# Nanobody design against a DUF2267 domain-containing protein

The target was a DUF2267 domain-containing protein from Candidatus Liptonbacteria, possibly a single domain of it.

Target sequence: MNGTSSRGDFAAQFDKALKNAFAKAGLSEADKELALRNLERALILNFCGRAHDLLSPEAQRQLEEKDLKTLDEAMKFLASALPQNKLREVFAAAVGEVMGDFIEKAGM

Starting nanobody, numbered sequentially along the chain: QVQLQESGGGLVQAGGSLRLSCVASGRIYDDDMMVWFRQAPGKERKFVAAILLEYPMYAESVKGRFTISRDNAKNTVHLQMNSLKPEDTAVYYCHSLKSETGAEYWGKGTQVTVSS

A model of the two together, with the target as the first chain:
């Protein structure tokens, strides 16, 4: 059975995905930068929020203490604390909610 | 240059199902964003669903009823539409945003008509 990634690691591919979404939003350059930061933060919070109750108590305490600034950091932490299939499920749900809402509300 | 061709539209009764396909003339990669839009008569084109990598995204009005999927080996994107409603009546367009070039491509659309 082949791997699921075709071009680079998971976090790098999704960072490119966020940038592609902003290209479609039609925002000014200043607004794009702010919106990108806000979208990434919203995705991190949603992702971690969905994962929280699936973590061991030790991992929950670690997550609550961390200041995860990037999607890559969040992905690396949660990958160490969840089975791969669960990680992918949780991330897919977070993407669907956060990016879906953004695309729809931006009038794309 | 990439050409997109939609198929699978038609007339269906409310509550029914249709499956749309979008075939690309060139290679589709996981990091290309593939999108379905729809446009009802006299209305603006609206987002329906998108897929990027393995992650689907949906407009609120179709969530739970529509499923987007992608088969890169066949250069094809699908939209499975279940529990169709008259307000889903529209021309459905496939759209591609190529990651490496930023180029955008549109299909010519396929008509979906849902009768009450």
């Amino acid at each position: 059975m082949n791997g699921t990634s075709s071009r680079g690691d998971f976090a790098a591919q999704f960072d490119k995905a966020l940038k592609n979404a902003f290209a479609k939003a039609g925002l000014s350059e200043a607004d794009k930068e702010l919106a990108l930061r806000n979208l990434e933060r919203a995705l991190i919070l949603n992702f971690c929020g969905r994962a929280h109750d699936l973590l061991s108590p030790e991992a929950q305490r670690q997550l609550e203490e961390k200041d995860l600034k990037t999607l890559d950091e969040a992905m690396k932490f949660l990958a160490s604390a969840l089975p791969q299939n669960k990680l992918r499920e949780v991330f897919a749900a977070a993407v669907g909610e956060v990016m879906g809402d953004f695309i729809e509300k931006a009038g794309m | 240059q990439v050409q997109l061709q939609e198929s699978g539209g038609g007339l269906v009764q409310a509550g029914g199902s249709l499956r749309l396909s979008c075939v690309a003339s060139g290679r589709i990669y996981d990091d290309d964003m593939m999108v379905w839009f729809r446009q009802a008569p006299g209305k603006e084109r609206k987002f329906v669903a998108a897929i990027l990598l393995e992650y689907p995204m949906y407009a609120e009005s179709v969530k739970g009823r529509f499923t987007i999927s992608r088969d890169n080996a066949k250069n094809t994107v699908h939209l499975q539409m279940n529990s169709l409603k008259p307000e889903d009546t529209a021309v459905y367009y496939c759209h591609s945003l190529k990651s490496e070039t930023g180029a955008e491509y549109w299909g010519k659309g396929t008509q979906v008509t849902v009768s009450s």

All structures and binding effects were predicted from modelled interfaces rather than measured.

## Mutant 1

As a result of Leu53 to Asp and Ala59 to Gly in the binder's CDR2, predicted affinity was neither gained nor lost. Leu53 had packed against target Gln13, which the shorter, charged Asp only brushed. Position 59 grazed target Glu104 as either Ala or Gly. Neither contact appeared to contribute much, and the starting design remained the parent sequence.

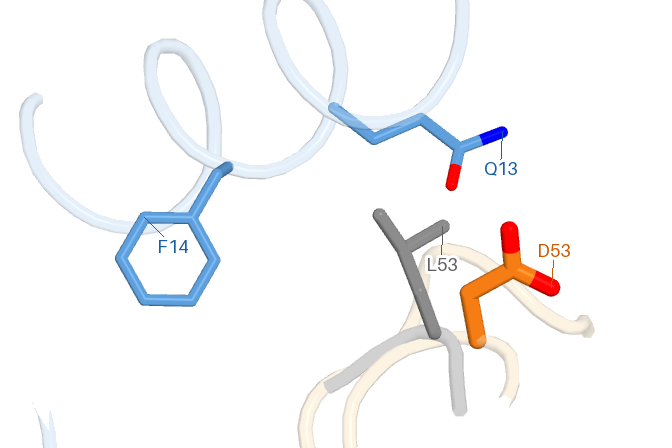
Leu53 to Asp near target Gln13 and Phe14, with the old side chain in gray, the new one in orange and target residues in blue. Here and below, any dashes link polar atoms that lie close in one sampled model; the text follows the consensus of the predictions, so the two can differ.

## Mutant 2

The Asp31 to Gly and Met33 to Ser variant, altered in CDR1, lost much of its predicted affinity. Asp31 had formed a salt bridge with target Lys16, and Met33 had lightly touched target Ile103 and Met108. The mutant could not be placed reliably on the target and was dropped. Shrinking both side chains may have loosened the loop, but their effects could not be separated.

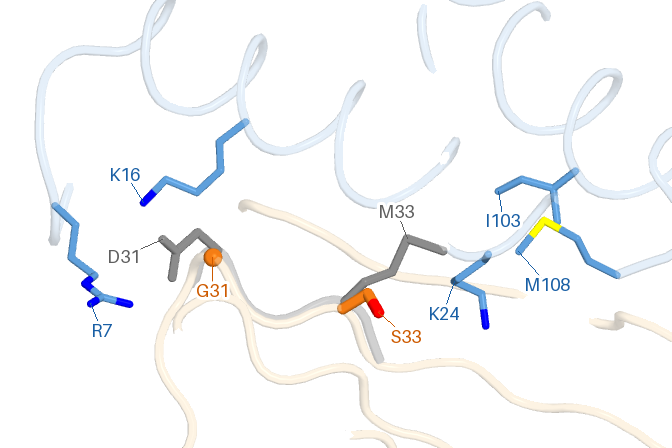
Asp31 to Gly and Met33 to Ser, overlaid on the parent's pose, with target Lys16, Ile103 and Met108.

## Mutant 3

With Asp31 to Asn in CDR1 and Leu53 to Gly in CDR2, predicted affinity roughly matched that of the parent sequence, which was retained. Neutral Asn31 gave up the salt bridge to target Lys16 and rested against target Gln13, while Gly53 made no lasting contact. The salt bridge thus seemed dispensable, and its loss alone was unlikely to explain mutant 2.

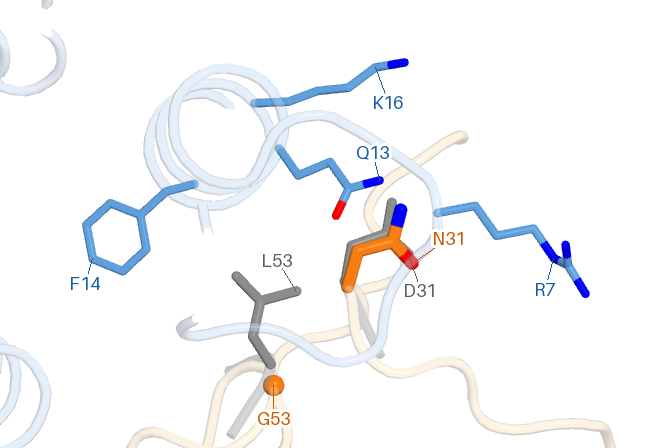
Asp31 to Asn and Leu53 to Gly near target Gln13, Phe14 and Lys16.

## Mutant 4

Our model suggested that Leu52 to Phe in CDR2, together with Ser99 to Tyr in CDR3, severely hindered recognition of the target. Leu52 had just reached target Ala17, and Ser99 had skimmed target Lys16 and Asn20. No dependable binding mode emerged, possibly because one or both rings were too bulky beside this helix. Neither mutation was kept.

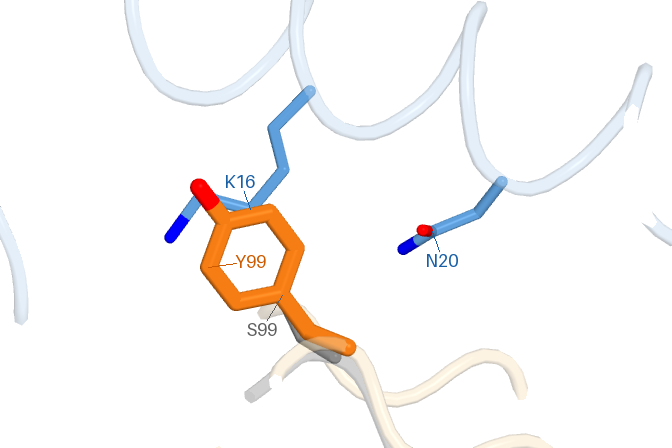
Ser99 to Tyr, overlaid on the parent's pose, with target Lys16 and Asn20.

## Mutant 5

Tyr55 to Phe with Met57 to Phe, both in CDR2, was a large predicted gain for binding. Phe55 kept the tyrosine's contacts with target Phe10, Phe91, Ala92 and Val95 and added Phe14. Met57 had lain against target Met99 and Gly100, whereas Phe57 covered Val95, Met99 and Ile103. Binder Leu52 also came to pack on target Leu18.

These helical target residues formed a hydrophobic patch. Removing the tyrosine hydroxyl may have spared the cost of burying a polar group, and the rigid ring at 57 may have fitted the surface better than flexible Met. The credit belonged to the pair, and this mutant became the parent sequence.

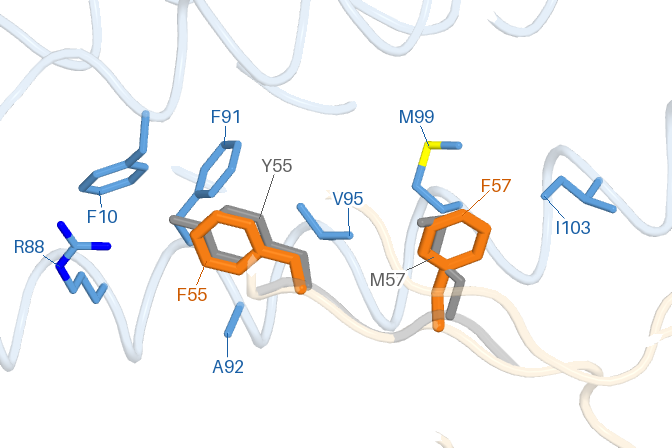
Tyr55 to Phe and Met57 to Phe against target Phe10, Phe91, Ala92, Val95, Met99 and Ile103.

## Mutant 6

The CDR2 variant carrying Phe55 to Ile and Ala59 to Asn was predicted to be strongly affinity-lowering. Phe55 had sat among the target's aromatic residues, while Ala59 had only grazed target Glu104. The mutant had no trustworthy pose and was discarded. Replacing a flat ring with a smaller, branched side chain was a plausible cause, though Asn59 could have contributed.

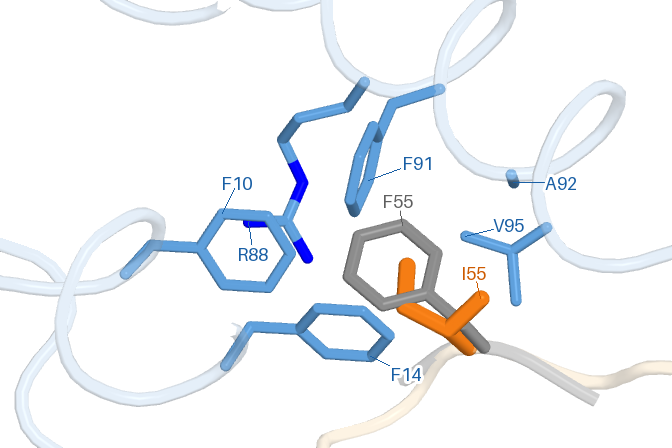
Phe55 to Ile near target Phe10, Phe14, Phe91, Ala92 and Val95.

## Mutant 7

As a result of Met33 to Leu in CDR1 and Leu52 to Ile in CDR2, predicted affinity fell sharply. Leu33 lost the methionine's faint contacts with target Ala21 and Ile103. Ile52 still packed on target Phe14 and Ala17 but no longer on Leu18. Ile branches closer to the backbone than Leu, which may have limited its reach. The parent sequence was unchanged.

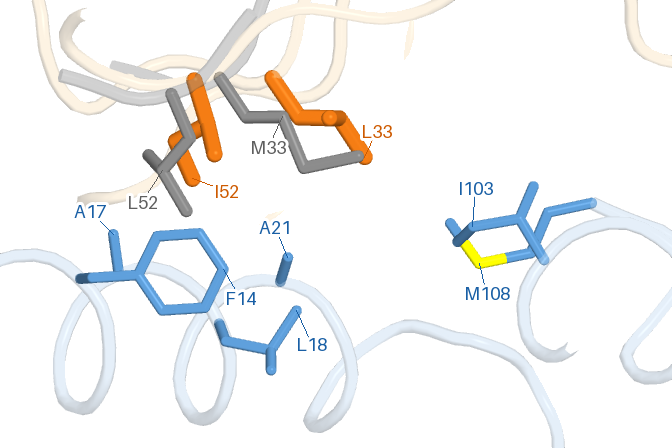
Met33 to Leu and Leu52 to Ile near target Phe14, Ala17, Leu18, Ala21 and Ile103.

## Mutant 8

The Leu53 to Gly and Tyr58 to His variant, altered in CDR2, lost a great deal of predicted affinity and was set aside. Leu53 had packed on target Gln13 and Phe14, and Tyr58 had brushed target Gly100. The mutant's position on the target was uncertain. Gly53 had been tolerated in mutant 3, so either His58 was responsible or Leu53 mattered more now that it also met Phe14.

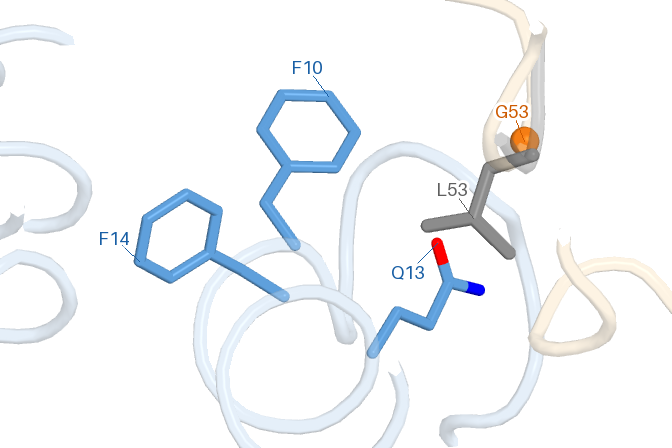
Leu53 to Gly near target Phe10, Gln13 and Phe14.

## Mutant 9

With Leu52 to Ile and Phe55 to Leu in CDR2, predicted affinity dropped far below that of the parent sequence, which stayed in place. Ile52 again missed target Leu18. Leu55 touched the same target residues as Phe55, though perhaps less snugly without a ring. Elsewhere, binder Glu54 stopped packing against target Arg88, and binder Leu97 picked up target Asn20.

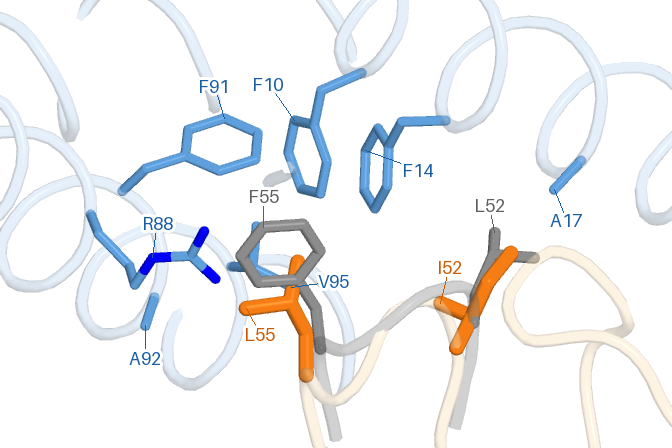
Leu52 to Ile and Phe55 to Leu with target Phe10, Phe14, Ala17, Phe91, Ala92 and Val95.

## Mutant 10

Our model suggested that Phe57 to Val with Tyr58 to Met, both in CDR2, greatly weakened recognition of the target. Val57 held on to target Met99 but lost Val95 and Ile103, and Met58 lost the light touch on target Gly100. Packing between binder Glu54 and target Arg88 also disappeared. Val was probably too short to span the hydrophobic patch, although it was not tested alone. The pair was not adopted.

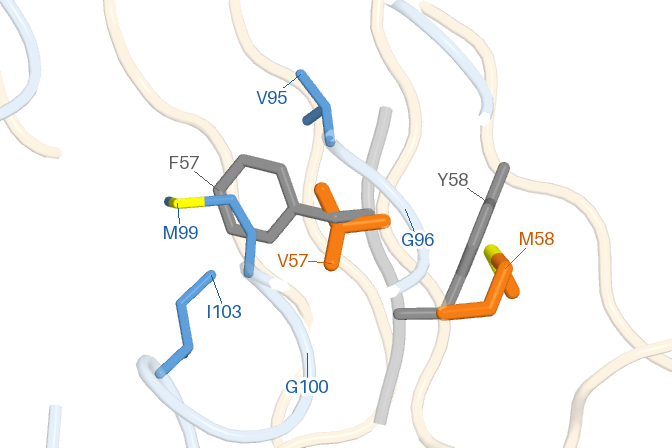
Phe57 to Val and Tyr58 to Met near target Val95, Met99, Gly100 and Ile103.

## Mutant 11

Phe55 to Leu in CDR2 with Ser99 to Ala in CDR3 was a large predicted loss for binding. Leu55 no longer reached target Ala92. Ser99 had hydrogen-bonded to target Asn20, and Ala99, lacking a hydroxyl, did so through the backbone. Binder Leu52 and Glu54 lost their packing on target Leu18 and Arg88, respectively, hinting that CDR2 sat less well. Both mutations were dropped.

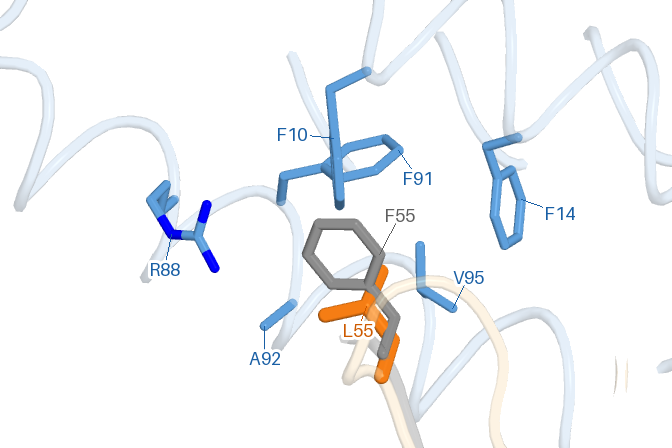
Phe55 to Leu with target Phe10, Phe14, Arg88, Phe91, Ala92 and Val95.

## Mutant 12

The CDR1 variant carrying Asp30 to Val and Met33 to Trp was classed by the model as strongly affinity-lowering. Position 30 made no stable target contact before or after. Where Met33 had hardly reached the target, Trp33 packed on its Ala17, Leu18, Ala21, Met99 and Ile103 and hydrogen-bonded to the Ala17 backbone.

These added contacts did not explain the result. Binder Leu52 lost target Leu18, so the indole may have crowded it, or Val30 may have disturbed CDR1. The parent sequence was retained.

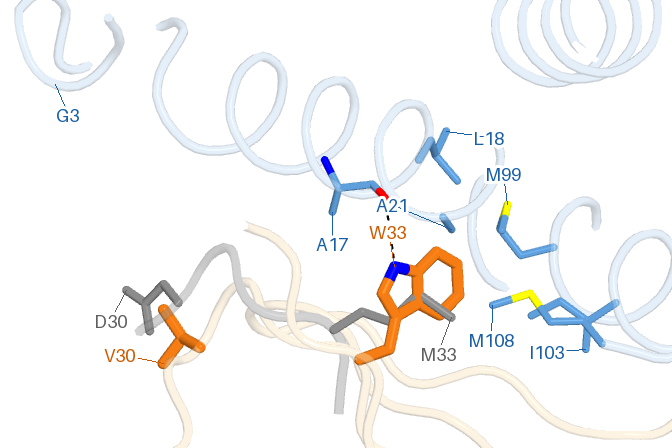
Asp30 to Val and Met33 to Trp, with target Ala17, Leu18, Ala21, Met99 and Ile103.

## Mutant 13

As a result of Glu54 to Tyr in CDR2 and Ser99 to Arg in CDR3, much of the predicted affinity was lost. Glu54 had packed against target Arg88 and formed a salt bridge with it, while Ser99 had hydrogen-bonded to target Asn20. The mutant yielded no reliable complex and was discarded. Tyr could not supply the negative charge, and Arg99 may have been too large or been repelled by target Lys16.

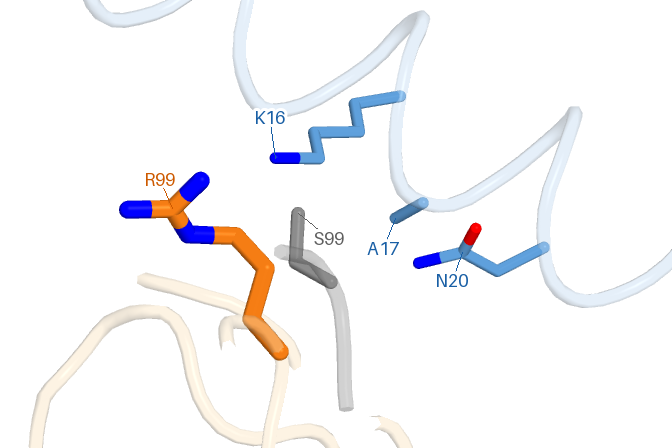
Ser99 to Arg near target Lys16, Ala17 and Asn20.

## Mutant 14

The variant with Leu53 to Ile in CDR2 and Leu97 to Phe in CDR3 gained predicted affinity. Both positions kept their target partners: Gln13 and Phe14 for Ile53, and Ala21 for Phe97. Binder Phe57 newly packed on target Phe14, while binder Glu54 lost its packing on target Arg88 but kept the salt bridge.

The reshaped hydrophobic side chains may have seated the binder more closely, though neither mutation could be credited alone. This mutant became the parent sequence.

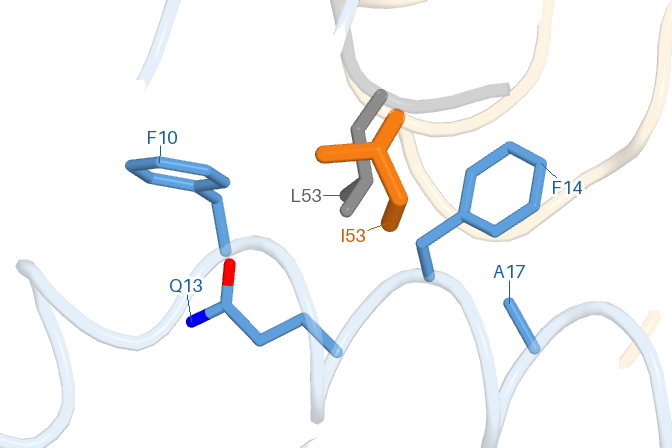
Leu53 to Ile with target Phe10, Gln13, Phe14 and Ala17.

## Mutant 15

With Ser99 to Pro and Thr101 to Ser in CDR3, predicted affinity decreased steeply relative to the parent sequence. Pro99 packed on target Asn20 without the hydrogen bond, and position 101 still only skimmed target Lys24. Binder Ile53 gained target Ala17, but binder Phe57 lost target Phe14 and Val95. Proline has neither a hydroxyl nor a backbone NH to donate, and it may also have distorted the loop. Neither mutation was carried forward.

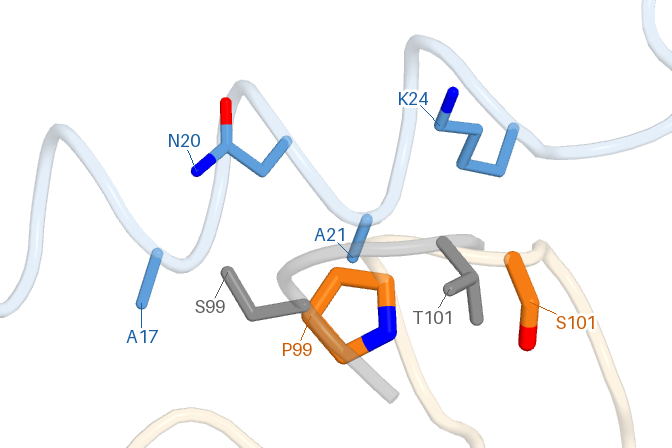
Ser99 to Pro and Thr101 to Ser near target Ala17, Asn20, Ala21 and Lys24.

## Mutant 16

Our model suggested that Phe55 to Ile in CDR2 with Thr101 to Val in CDR3 markedly impaired recognition of the target. Ile55 kept target Phe91, Ala92 and Val95 but lost Phe10 and Phe14, and Val101 no longer touched target Lys24.

The binder shifted, bringing its Phe37, Ile53 and Phe97 against target Met108, Phe10 and Asn20, respectively, while its Leu52 left target Leu18. Ile55 seemed unable to span the patch as the ring had. The parent sequence was kept.

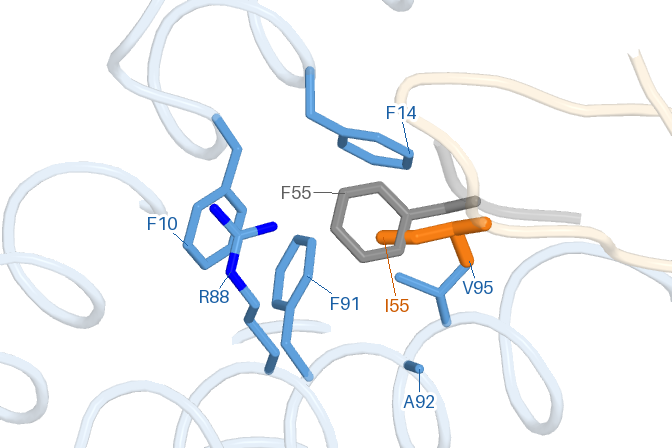
Phe55 to Ile with target Phe10, Phe14, Phe91, Ala92 and Val95.

## Mutant 17

Phe55 to Met in CDR2 with Ser99 to Trp in CDR3 was a major predicted loss for binding. The mutations replaced both the ring in the hydrophobic patch and the small hydrogen-bonding partner of target Asn20, and no credible pose was found. Either the flexibility of Met or the bulk of Trp could have been responsible. The mutant was not adopted.

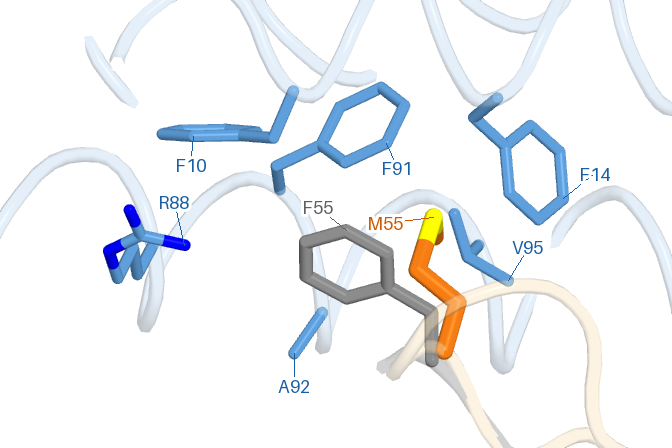
Phe55 to Met, overlaid on the parent's pose, with target Phe10, Phe14, Phe91, Ala92 and Val95.

## Final design

Mutant 14 was the best design overall, carrying Leu53 to Ile, Tyr55 to Phe, Met57 to Phe and Leu97 to Phe. It was predicted to bind far better than the starting nanobody, and its interface was modelled with confidence.

Final sequence: QVQLQESGGGLVQAGGSLRLSCVASGRIYDDDMMVWFRQAPGKERKFVAAILIEFPFYAESVKGRFTISRDNAKNTVHLQMNSLKPEDTAVYYCHSFKSETGAEYWGKGTQVTVSS

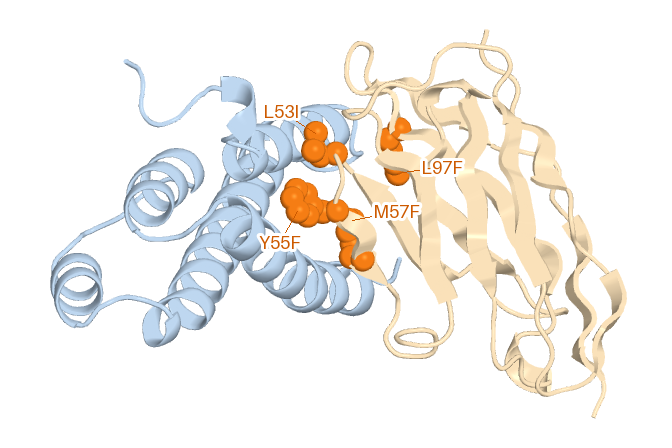
The final complex, with the target in pale blue, the binder in pale orange and side chains that differ from the start as orange spheres.

## What the predictions favored

The predictions favored a hydrophobic CDR2 laid across the target's helices. Phe was preferred at binder position 55, against target Phe10, Phe14, Phe91, Ala92 and Val95, and at 57, against target Phe14, Val95, Met99 and Ile103. Binder Leu52 reached target Phe14, Ala17 and Leu18, and the more tolerant position 53 carried Ile against target Gln13 and Phe14.

Around this core, binder Phe97 covered target Ala21, and framework Phe47 met target Ile103 and Met108. The favored polar contacts were an acidic residue at binder position 54 for target Arg88 and a small hydrogen-bonding Ser at 99 for target Asn20.

The predictions argued against non-aromatic residues at 55, Val at 57, Ile or Phe at 52, replacing Met33 or Glu54, and bulky residues or Pro at 99. Every mutant carried paired mutations, so the evidence was firmest where the same result recurred with different partners, as with the loss of the ring at 55.